# Substitutions in a helical minibinder against a pomegranate protease inhibitor

The surface covered by the binder consisted mostly of loops. One stretch presented an isoleucine and a phenylalanine among charged residues, while neighbouring stretches supplied a threonine, a histidine, a methionine and an arginine. This patch belonged to protease inhibitor HPI-like isoform X1 from Punica granatum.

Target sequence: MASSCPPGGGPPDSKPPGSCPPGSGPPGSGPSGKTSWPELVGKKGEVAVARIKSENPHMRDVFTIKEGTPVTLEIRFDRVRVWVNDSDIVTQVPTAG

Starting sequence of the 87-residue binder: SHHKSKREWERIFRDLIRLFRRWMREGGKDKRKFKRDFRRILKRHGLSEEEREQFMRVLDQILEDDLDESAFRFGMRVLIELMAARQ

Predicted structure:
């Protein structure tokens, strides 16, 4: 994601690493900047789903979906589609939308 | 079509948060005016009609459940990150 790591367009106070840690921010306190989970690529789908739900209080729909399944382009802020291969391994960075 | 810098996207985000906070300070009741002002901010920043409709759809989701600033911030962040990635 083009703007997933830096804090914002305001003062560029700390551009170096640290603005996008794995699991970013405390659980349940609203890590409002985290909309993707690059650290979950290669994990089992069910582990990724559980992790995303545990980290984000706004999610209503977090589920695995097989690569190649057709989807529509509408955006939902409360959904993460977790793309998996035939072995139920996460193949794309899970991203809210 | 028109690529926005990360700074421009963050300005949109801040403007939307400021609007939400003002709306809450005024009682958080006039959803019609809030949606009109929200759309005006998006238009002022040059978002296309298609982009604005995506923002309005997410806003409708947030307002339907009377969600708080945390949900609004998250929803706007999701939209901005996706729009930036798609441009």
């Amino acid at each position: 994601m083009a703007s997933s790591c830096p804090p914002g367009g305001g003062p560029p106070d700390s551009k170096p690493p640290g603005s996008c840690p794995p699991g970013s921010g405390p659980p349940g306190s609203g890590p409002s900047g985290k909309t993707s989970w690059p650290e979950l690529v290669g994990k089992k789908g069910e582990v990724a789903v559980a992790r995303i739900k545990s980290e984000n209080p706004h999610m209503r729909d977090v589920f695995t979906i097989k690569e190649g399944t057709p989807v529509t382009l509408e955006i939902r802020f409360d959904r993460v589609r977790v793309w998996v291969n035939d072995s139920d391994i996460v193949t794309q960075v899970p991203t809210a939308g | 079509s028109h690529h926005k810098s990360k700074r421009e996207w963050e300005r949109i985000f801040r403007d939307l948060i400021r609007l939400f906070r003002r709306w809450m300070r005024e009682g958080g009741k006039d959803k019609r005016k809030f949606k009109r002002d929200f759309r005006r901010i998006l238009k002022r920043h040059g978002l296309s009609e298609e982009e604005r409709e995506q923002f309005m759809r997410v806003l409708d989701q947030i307002l339907e459940d009377d969600l708080d600033e945390s949900a609004f911030r998250f929803g706007m962040r999701v939209l901005i990150e996706l729009m930036a990635a798609r441009q």

All structures and changes in binding came from computation, not measurement.

In binder helix 3, Q54 hydrogen-bonded to the backbone of target I75, while V58, Q61 and I62 lay against target F77, and D65 formed a salt bridge with target R60. In helix 4, F74 and V78 also met target F77, and L79, L82 and R86 gathered around target I75.

Each mutant was compared with the parent sequence, the best design up to that point. Residues belong to the binder unless marked as the target's.

## R7→S, Q61→E, S70→V and F74→E

This mutant ranked far worse and could not be placed reliably on the target. F74 had nestled among target T35, N56, H58, M59 and F77, where a carboxylate would probably be costly to bury. S70→V also removed the hydroxyl that had bonded to target H58, and Q61→E put a charge where target F77 had lain.

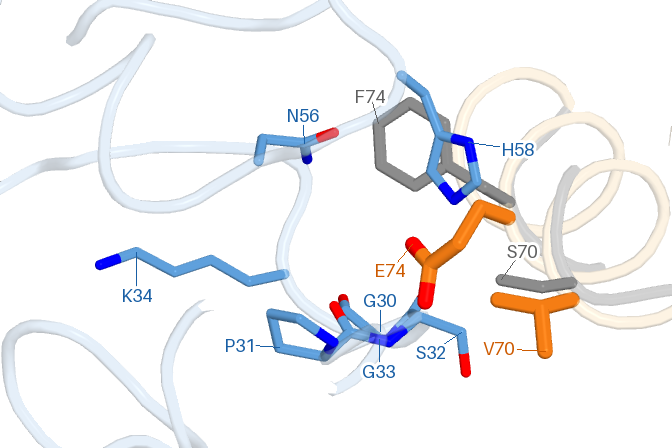
F74→E and S70→V laid onto the parent pose near target N56 and H58, with old side chains gray, new ones orange and target residues blue. In every panel, a dashed line is a polar contact in that particular model; the text follows the consensus of the predictions, so the two can differ.

## R14→P, F74→A, E81→A and L82→A

These substitutions were predicted to be strongly deleterious, and the binding mode became uncertain. Alanine removed both the F74 ring and most of the leucine that had rested on target I75. Proline may also have disturbed helix 1, so the cause could not be singled out.

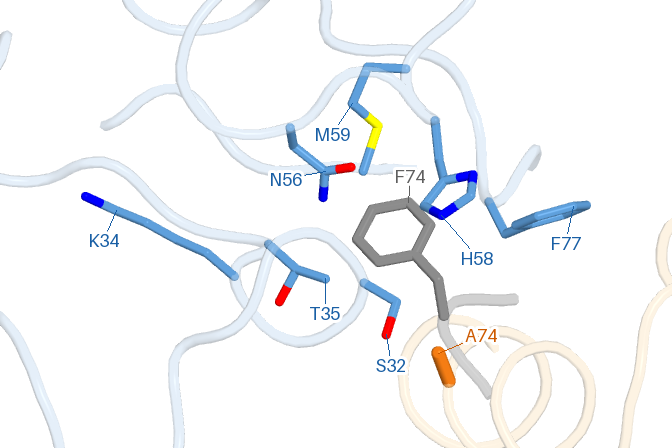
F74→A among target T35, N56, H58, M59 and F77.

## E81→R

E81→R was predicted to bind worse. The glutamate in helix 4 had only grazed target T35, whereas arginine hydrogen-bonded to both its side chain and its backbone. However, F74 lost contact with target H58. The new bonds may not have repaid that disturbed packing.

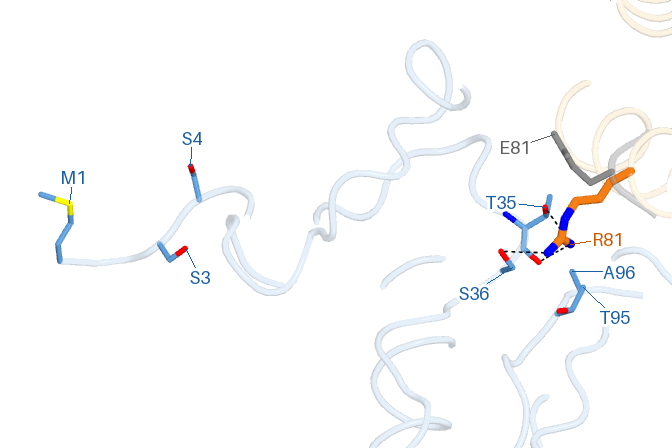
E81→R beside target T35, S36 and A96.

## E10→Q, R57→L, R77→F and A84→P

The ranking fell steeply for this mutant, and no dependable complex emerged. Of the replaced residues, only R77 had made substantial contact, lying along target G33 and T35. A rigid ring may have suited that polar surface poorly, or proline, which lacks a backbone NH, may have frayed helix 4.

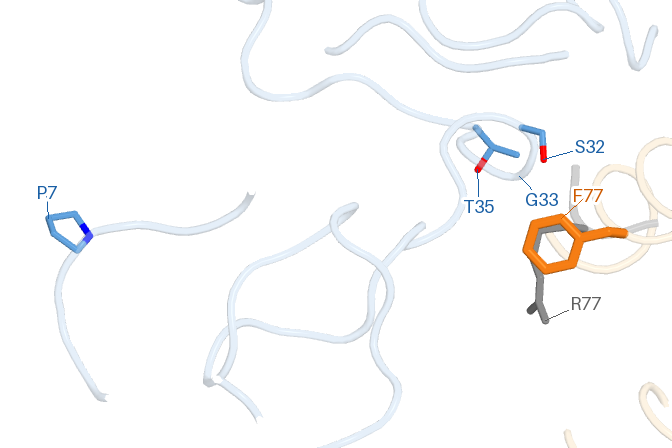
R77→F near target S32, G33 and T35.

## Q61→N, I62→T, R77→K and R86→L

This combination ranked far worse, leaving its position on the target unresolved. All four original residues had touched the target. Shortening Q61 and making I62 smaller and more polar plausibly uncovered target F77, although changes opposite target T35 and I75 came at the same time.

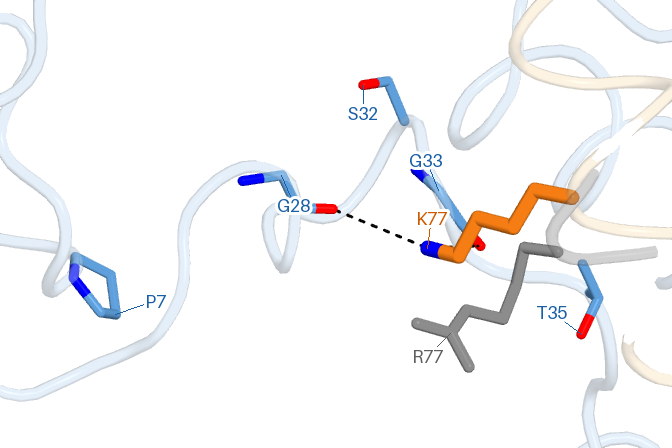
R77→K beside target S32, G33 and T35.

## Q61→G, R73→M, I80→L and A84→L

Predicted binding was much worse, with no trustworthy pose. Q61 had leaned on target F77, while the other three had little or no contact. Glycine removed that side chain and, being a poor helix former, may have loosened helix 3.

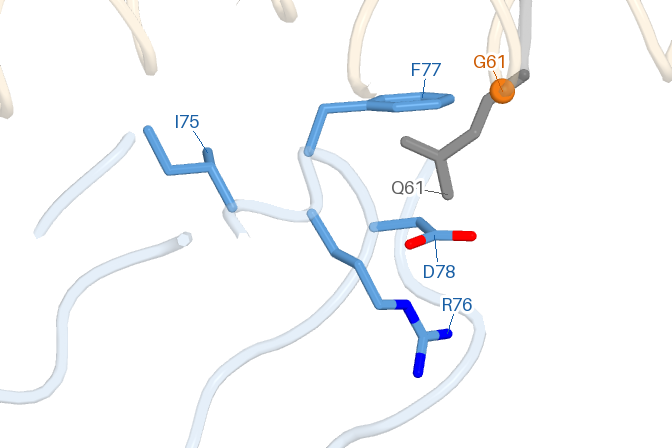
Q61→G near target R76, F77 and D78.

## E10→D, A71→Q, F74→M and V78→L

The set was predicted to be highly deleterious, and the new contacts could not be established. F74 and V78 had both touched target T35 and F77. Their replacements were still hydrophobic, which hinted that shape mattered here, though neither was tested alone.

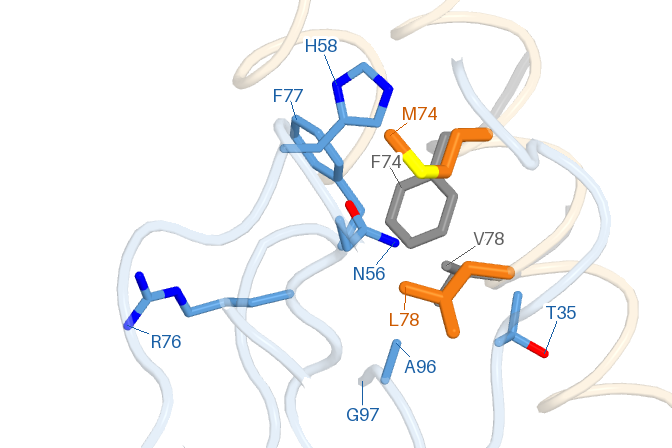
F74→M and V78→L overlaid on the parent pose near target T35, H58, F77 and A96.

## R57→N

R57→N was predicted to be neutral and was not kept. The arginine in helix 3 had merely brushed target I75, and asparagine made no lasting contact. That glancing interaction apparently contributed little.

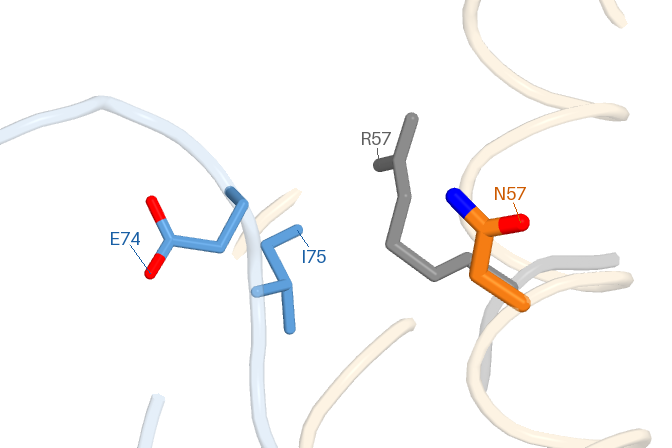
R57→N near target E74 and I75.

## R7→V, E10→D, L67→R and E81→Y

This mutant ranked far below the parent sequence and had no well-defined pose. R7 and E10 had made no steady contact, while loop residue L67 had only skimmed target F77, as E81 had target T35. Such sparse contacts did not explain so large a loss.

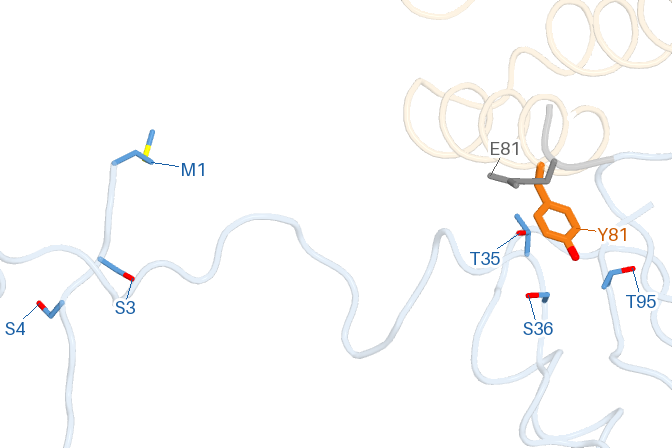
E81→Y near target T35, S36 and T95.

## E10→S

E10→S ranked worse. Neither side chain engaged the target steadily, yet the binder shifted and R86 lost contact with target I75. Serine favors helices less than glutamate does, so the effect may have travelled through the fold from helix 1.

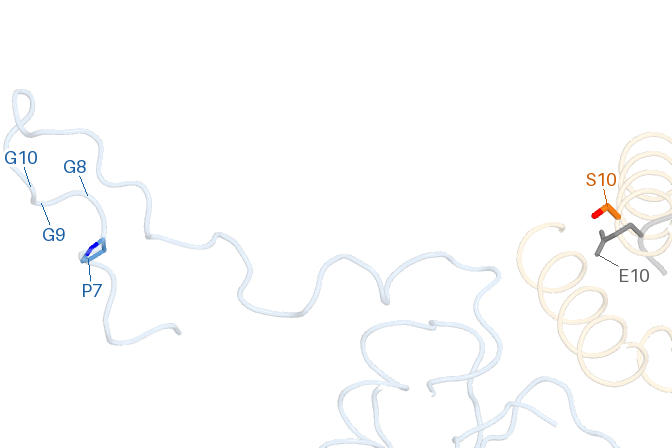
E10→S with target P7, G8, G9 and G10.

## K6→R, V58→F, R77→M and R86→K

Together these were predicted to bind far worse, and no reliable arrangement was found. V58 had sat against target F77, where a bulky ring may have caused crowding. The arginines that had contacted target G33, T35 and I75 were replaced too, so the blame remained uncertain.

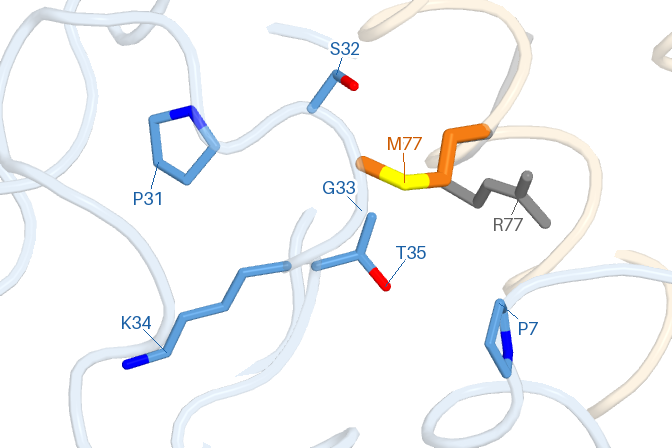
R77→M superimposed on the parent pose beside target G33, K34 and T35.

## E10→P

E10→P was predicted to be deleterious. Like serine, proline made no steady target contact, and R86 again parted from target I75. Both results fitted the idea that helix 1 supported the interface indirectly.

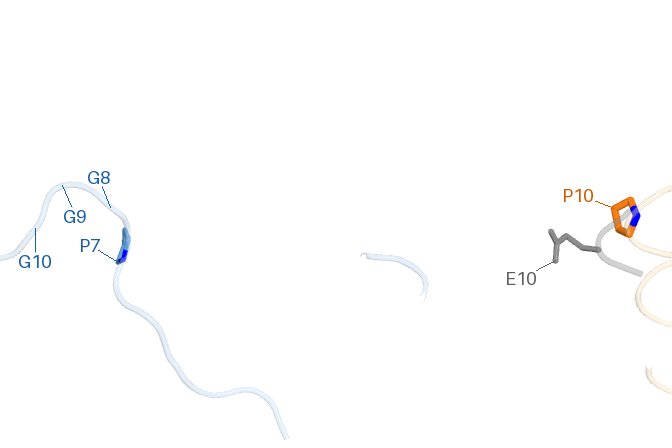
E10→P with target P7 through G10.

## R7→K, Q61→L, I80→L and E81→D

A far worse ranking followed these substitutions, along with an uncertain pose. Only Q61, against target F77, had been firmly in the interface. Leucine can usually lie comfortably against an aromatic ring and the other changes were conservative, so the contacts offered no clear explanation.

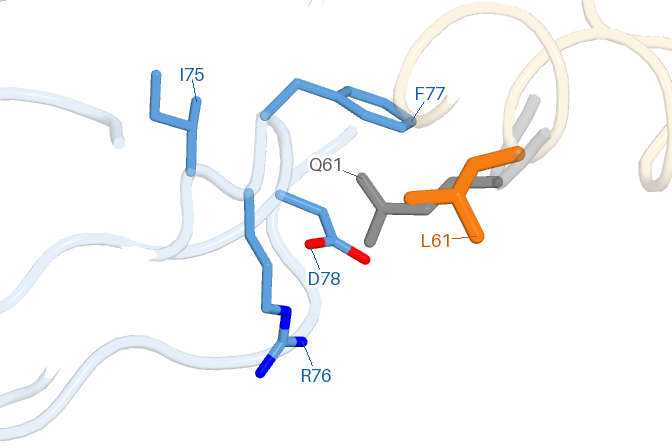
Q61→L beside target F77 and D78.

## R14→K, Q54→K, V78→A and E81→S

This mutant was predicted to bind much worse, and its placement was doubtful. Q54→K removed the amide that had bonded to the backbone of target I75. V78→A may have left a gap against target T35, F77 and A96. Either could have contributed.

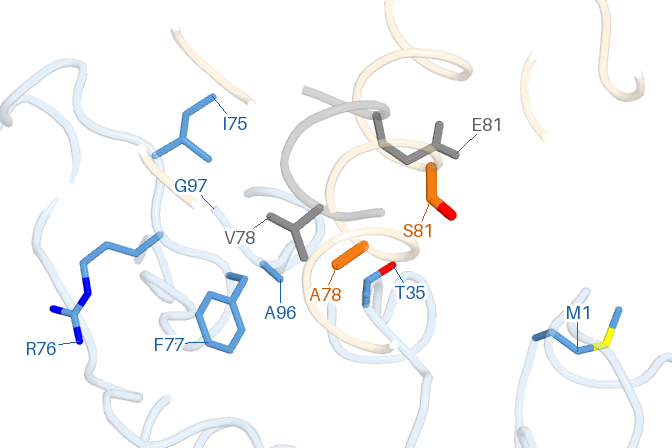
V78→A and E81→S near target T35, F77 and A96.

## A71→I, F74→Y, L79→P and L82→T

These helix 4 substitutions ranked worse. In a shifted pose, Y74 kept much of the old ring's packing and hydrogen-bonded to target N56 and the backbone of target F77. I71 settled against target H58, and P79 and T82 still touched target I75, now joined by V58 and M83.

However, S70 lost its bond to target H58, V78 left target T35, and R86 traded contact with target I75 for a bond to the backbone of target L73. Replacing two leucines with a helix breaker and a small polar residue may have outweighed the gains.

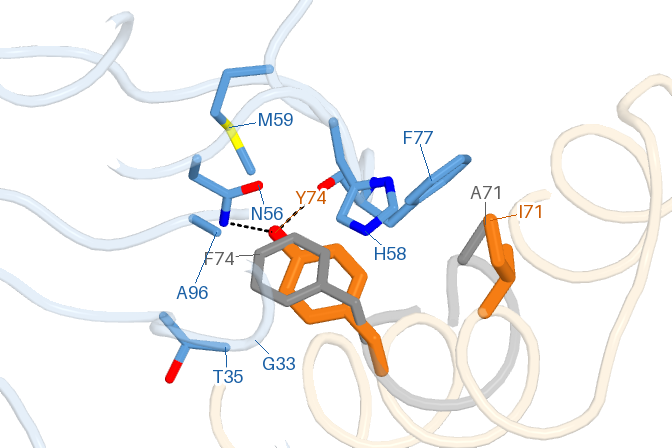
F74→Y and A71→I among target T35, N56, H58 and F77.

## Q54→N, F74→H, V78→P and E81→A

The prediction was strongly deleterious, with no convincing bound structure. Asparagine may have been too short to reach the backbone of target I75. Opposite target F77, histidine offered a smaller, more polar ring, and proline probably strained helix 4.

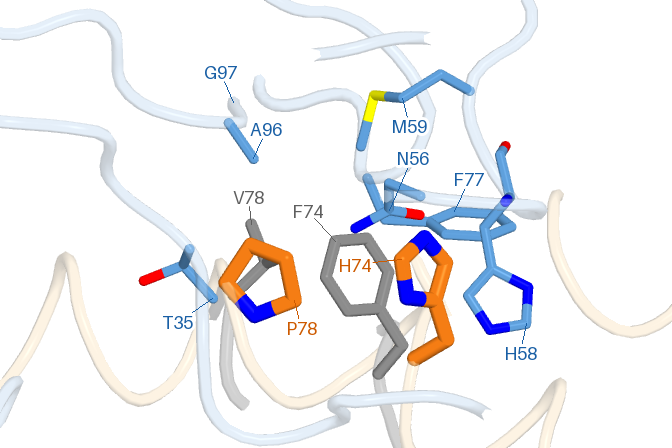
F74→H and V78→P laid onto the parent pose near target T35, M59 and F77.

## V78→I

V78→I alone ranked far worse, and the binder no longer had a clear position. Valine had fitted against target T35, F77 and A96. Isoleucine added just one carbon, suggesting a tightly bounded space. This agreed with the poor rankings of the combinations carrying leucine, alanine or proline there.

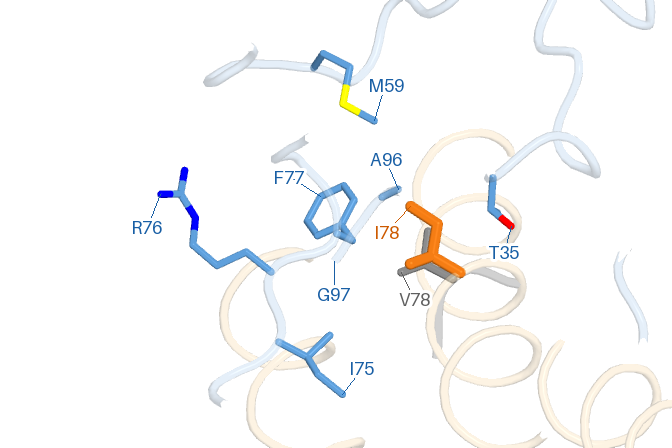
V78→I overlaid on the parent pose among target T35, F77 and A96.

## F20→Y

F20→Y ranked better, and this mutant replaced the starting design as the parent sequence. Neither residue at this helix 1 position made steady contact with the target. The added hydroxyl may have influenced the binder's own fold, but the interface did not account for the gain.

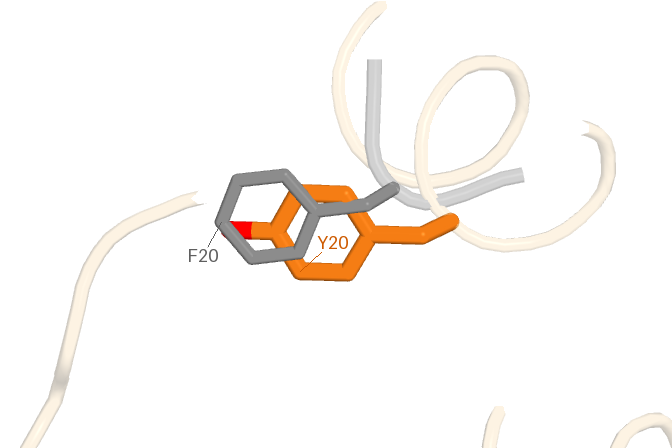
F20→Y, with no target residue close enough to be drawn.

## K33→R, V58→N, D68→P and M83→L

Added to the Y20 parent sequence, these substitutions were predicted to be beneficial, and all were kept. Valine had simply rested against target F77. N58 preserved that contact and hydrogen-bonded to the backbone of target I75 and F77. Loops often leave backbone groups free, and an amide can both donate to and accept from them. L83 also pressed against target I75, which methionine had scarcely reached.

R33 in helix 2 and P68 in a loop made no steady contact. Elsewhere, Q54 gained contact with target E74 and L67 with target R60, while Q61 left target F77, F74 left target N56, and S70 lost its bond to target H58. N58 and L83 were plausible contributors, but neither was isolated.

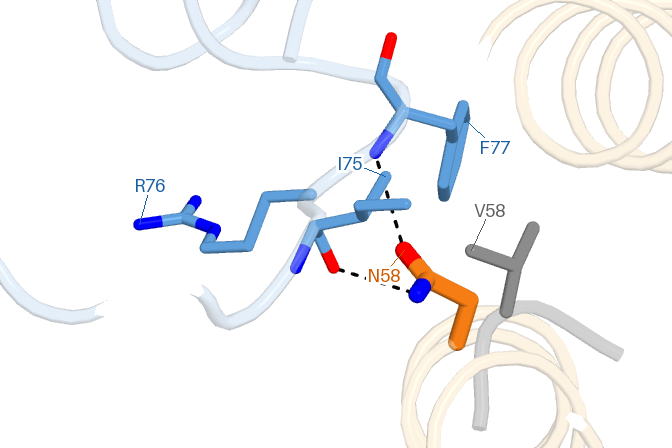
V58→N beside target I75, R76 and F77.

## The final design

The best design carried F20→Y, K33→R, V58→N, D68→P and M83→L. It ranked far better than the start, and its interface was predicted with confidence.

Final sequence: SHHKSKREWERIFRDLIRLYRRWMREGGKDKRRFKRDFRRILKRHGLSEEEREQFMRNLDQILEDDLPESAFRFGMRVLIELLAARQ

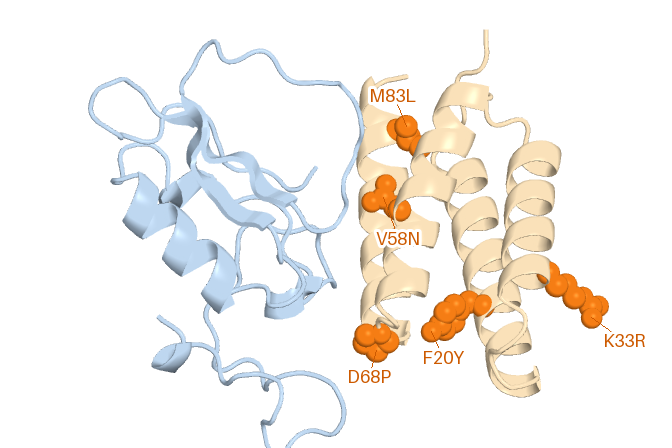
The final complex, with the target pale blue, the binder pale orange and the substituted side chains as orange spheres.

## What the predictions favored

The favored interface gave hydrophobic cover to two target residues. I62, F74 and V78 surrounded target F77, and leucines at 79, 82 and 83 met target I75. Valine at 78 had the most direct support. The case for phenylalanine at 74 and for the leucines rested on contacts and combined substitutions.

Around this core, the best model used polar side chains to engage the target's loops. Amides at 54 and 58 and arginine at 86 bonded to target backbone, Q61 bonded to target D78, and D65 paired with target R60. Away from the interface, tyrosine was preferred to phenylalanine at 20.

The predictions argued against extra bulk at 78, arginine at 81, and serine or proline at 10. Less directly, they disfavored replacing F74 or R77 and putting proline or glycine into the contacting helices. Additional hydrogen bonds did not by themselves guarantee better predicted binding.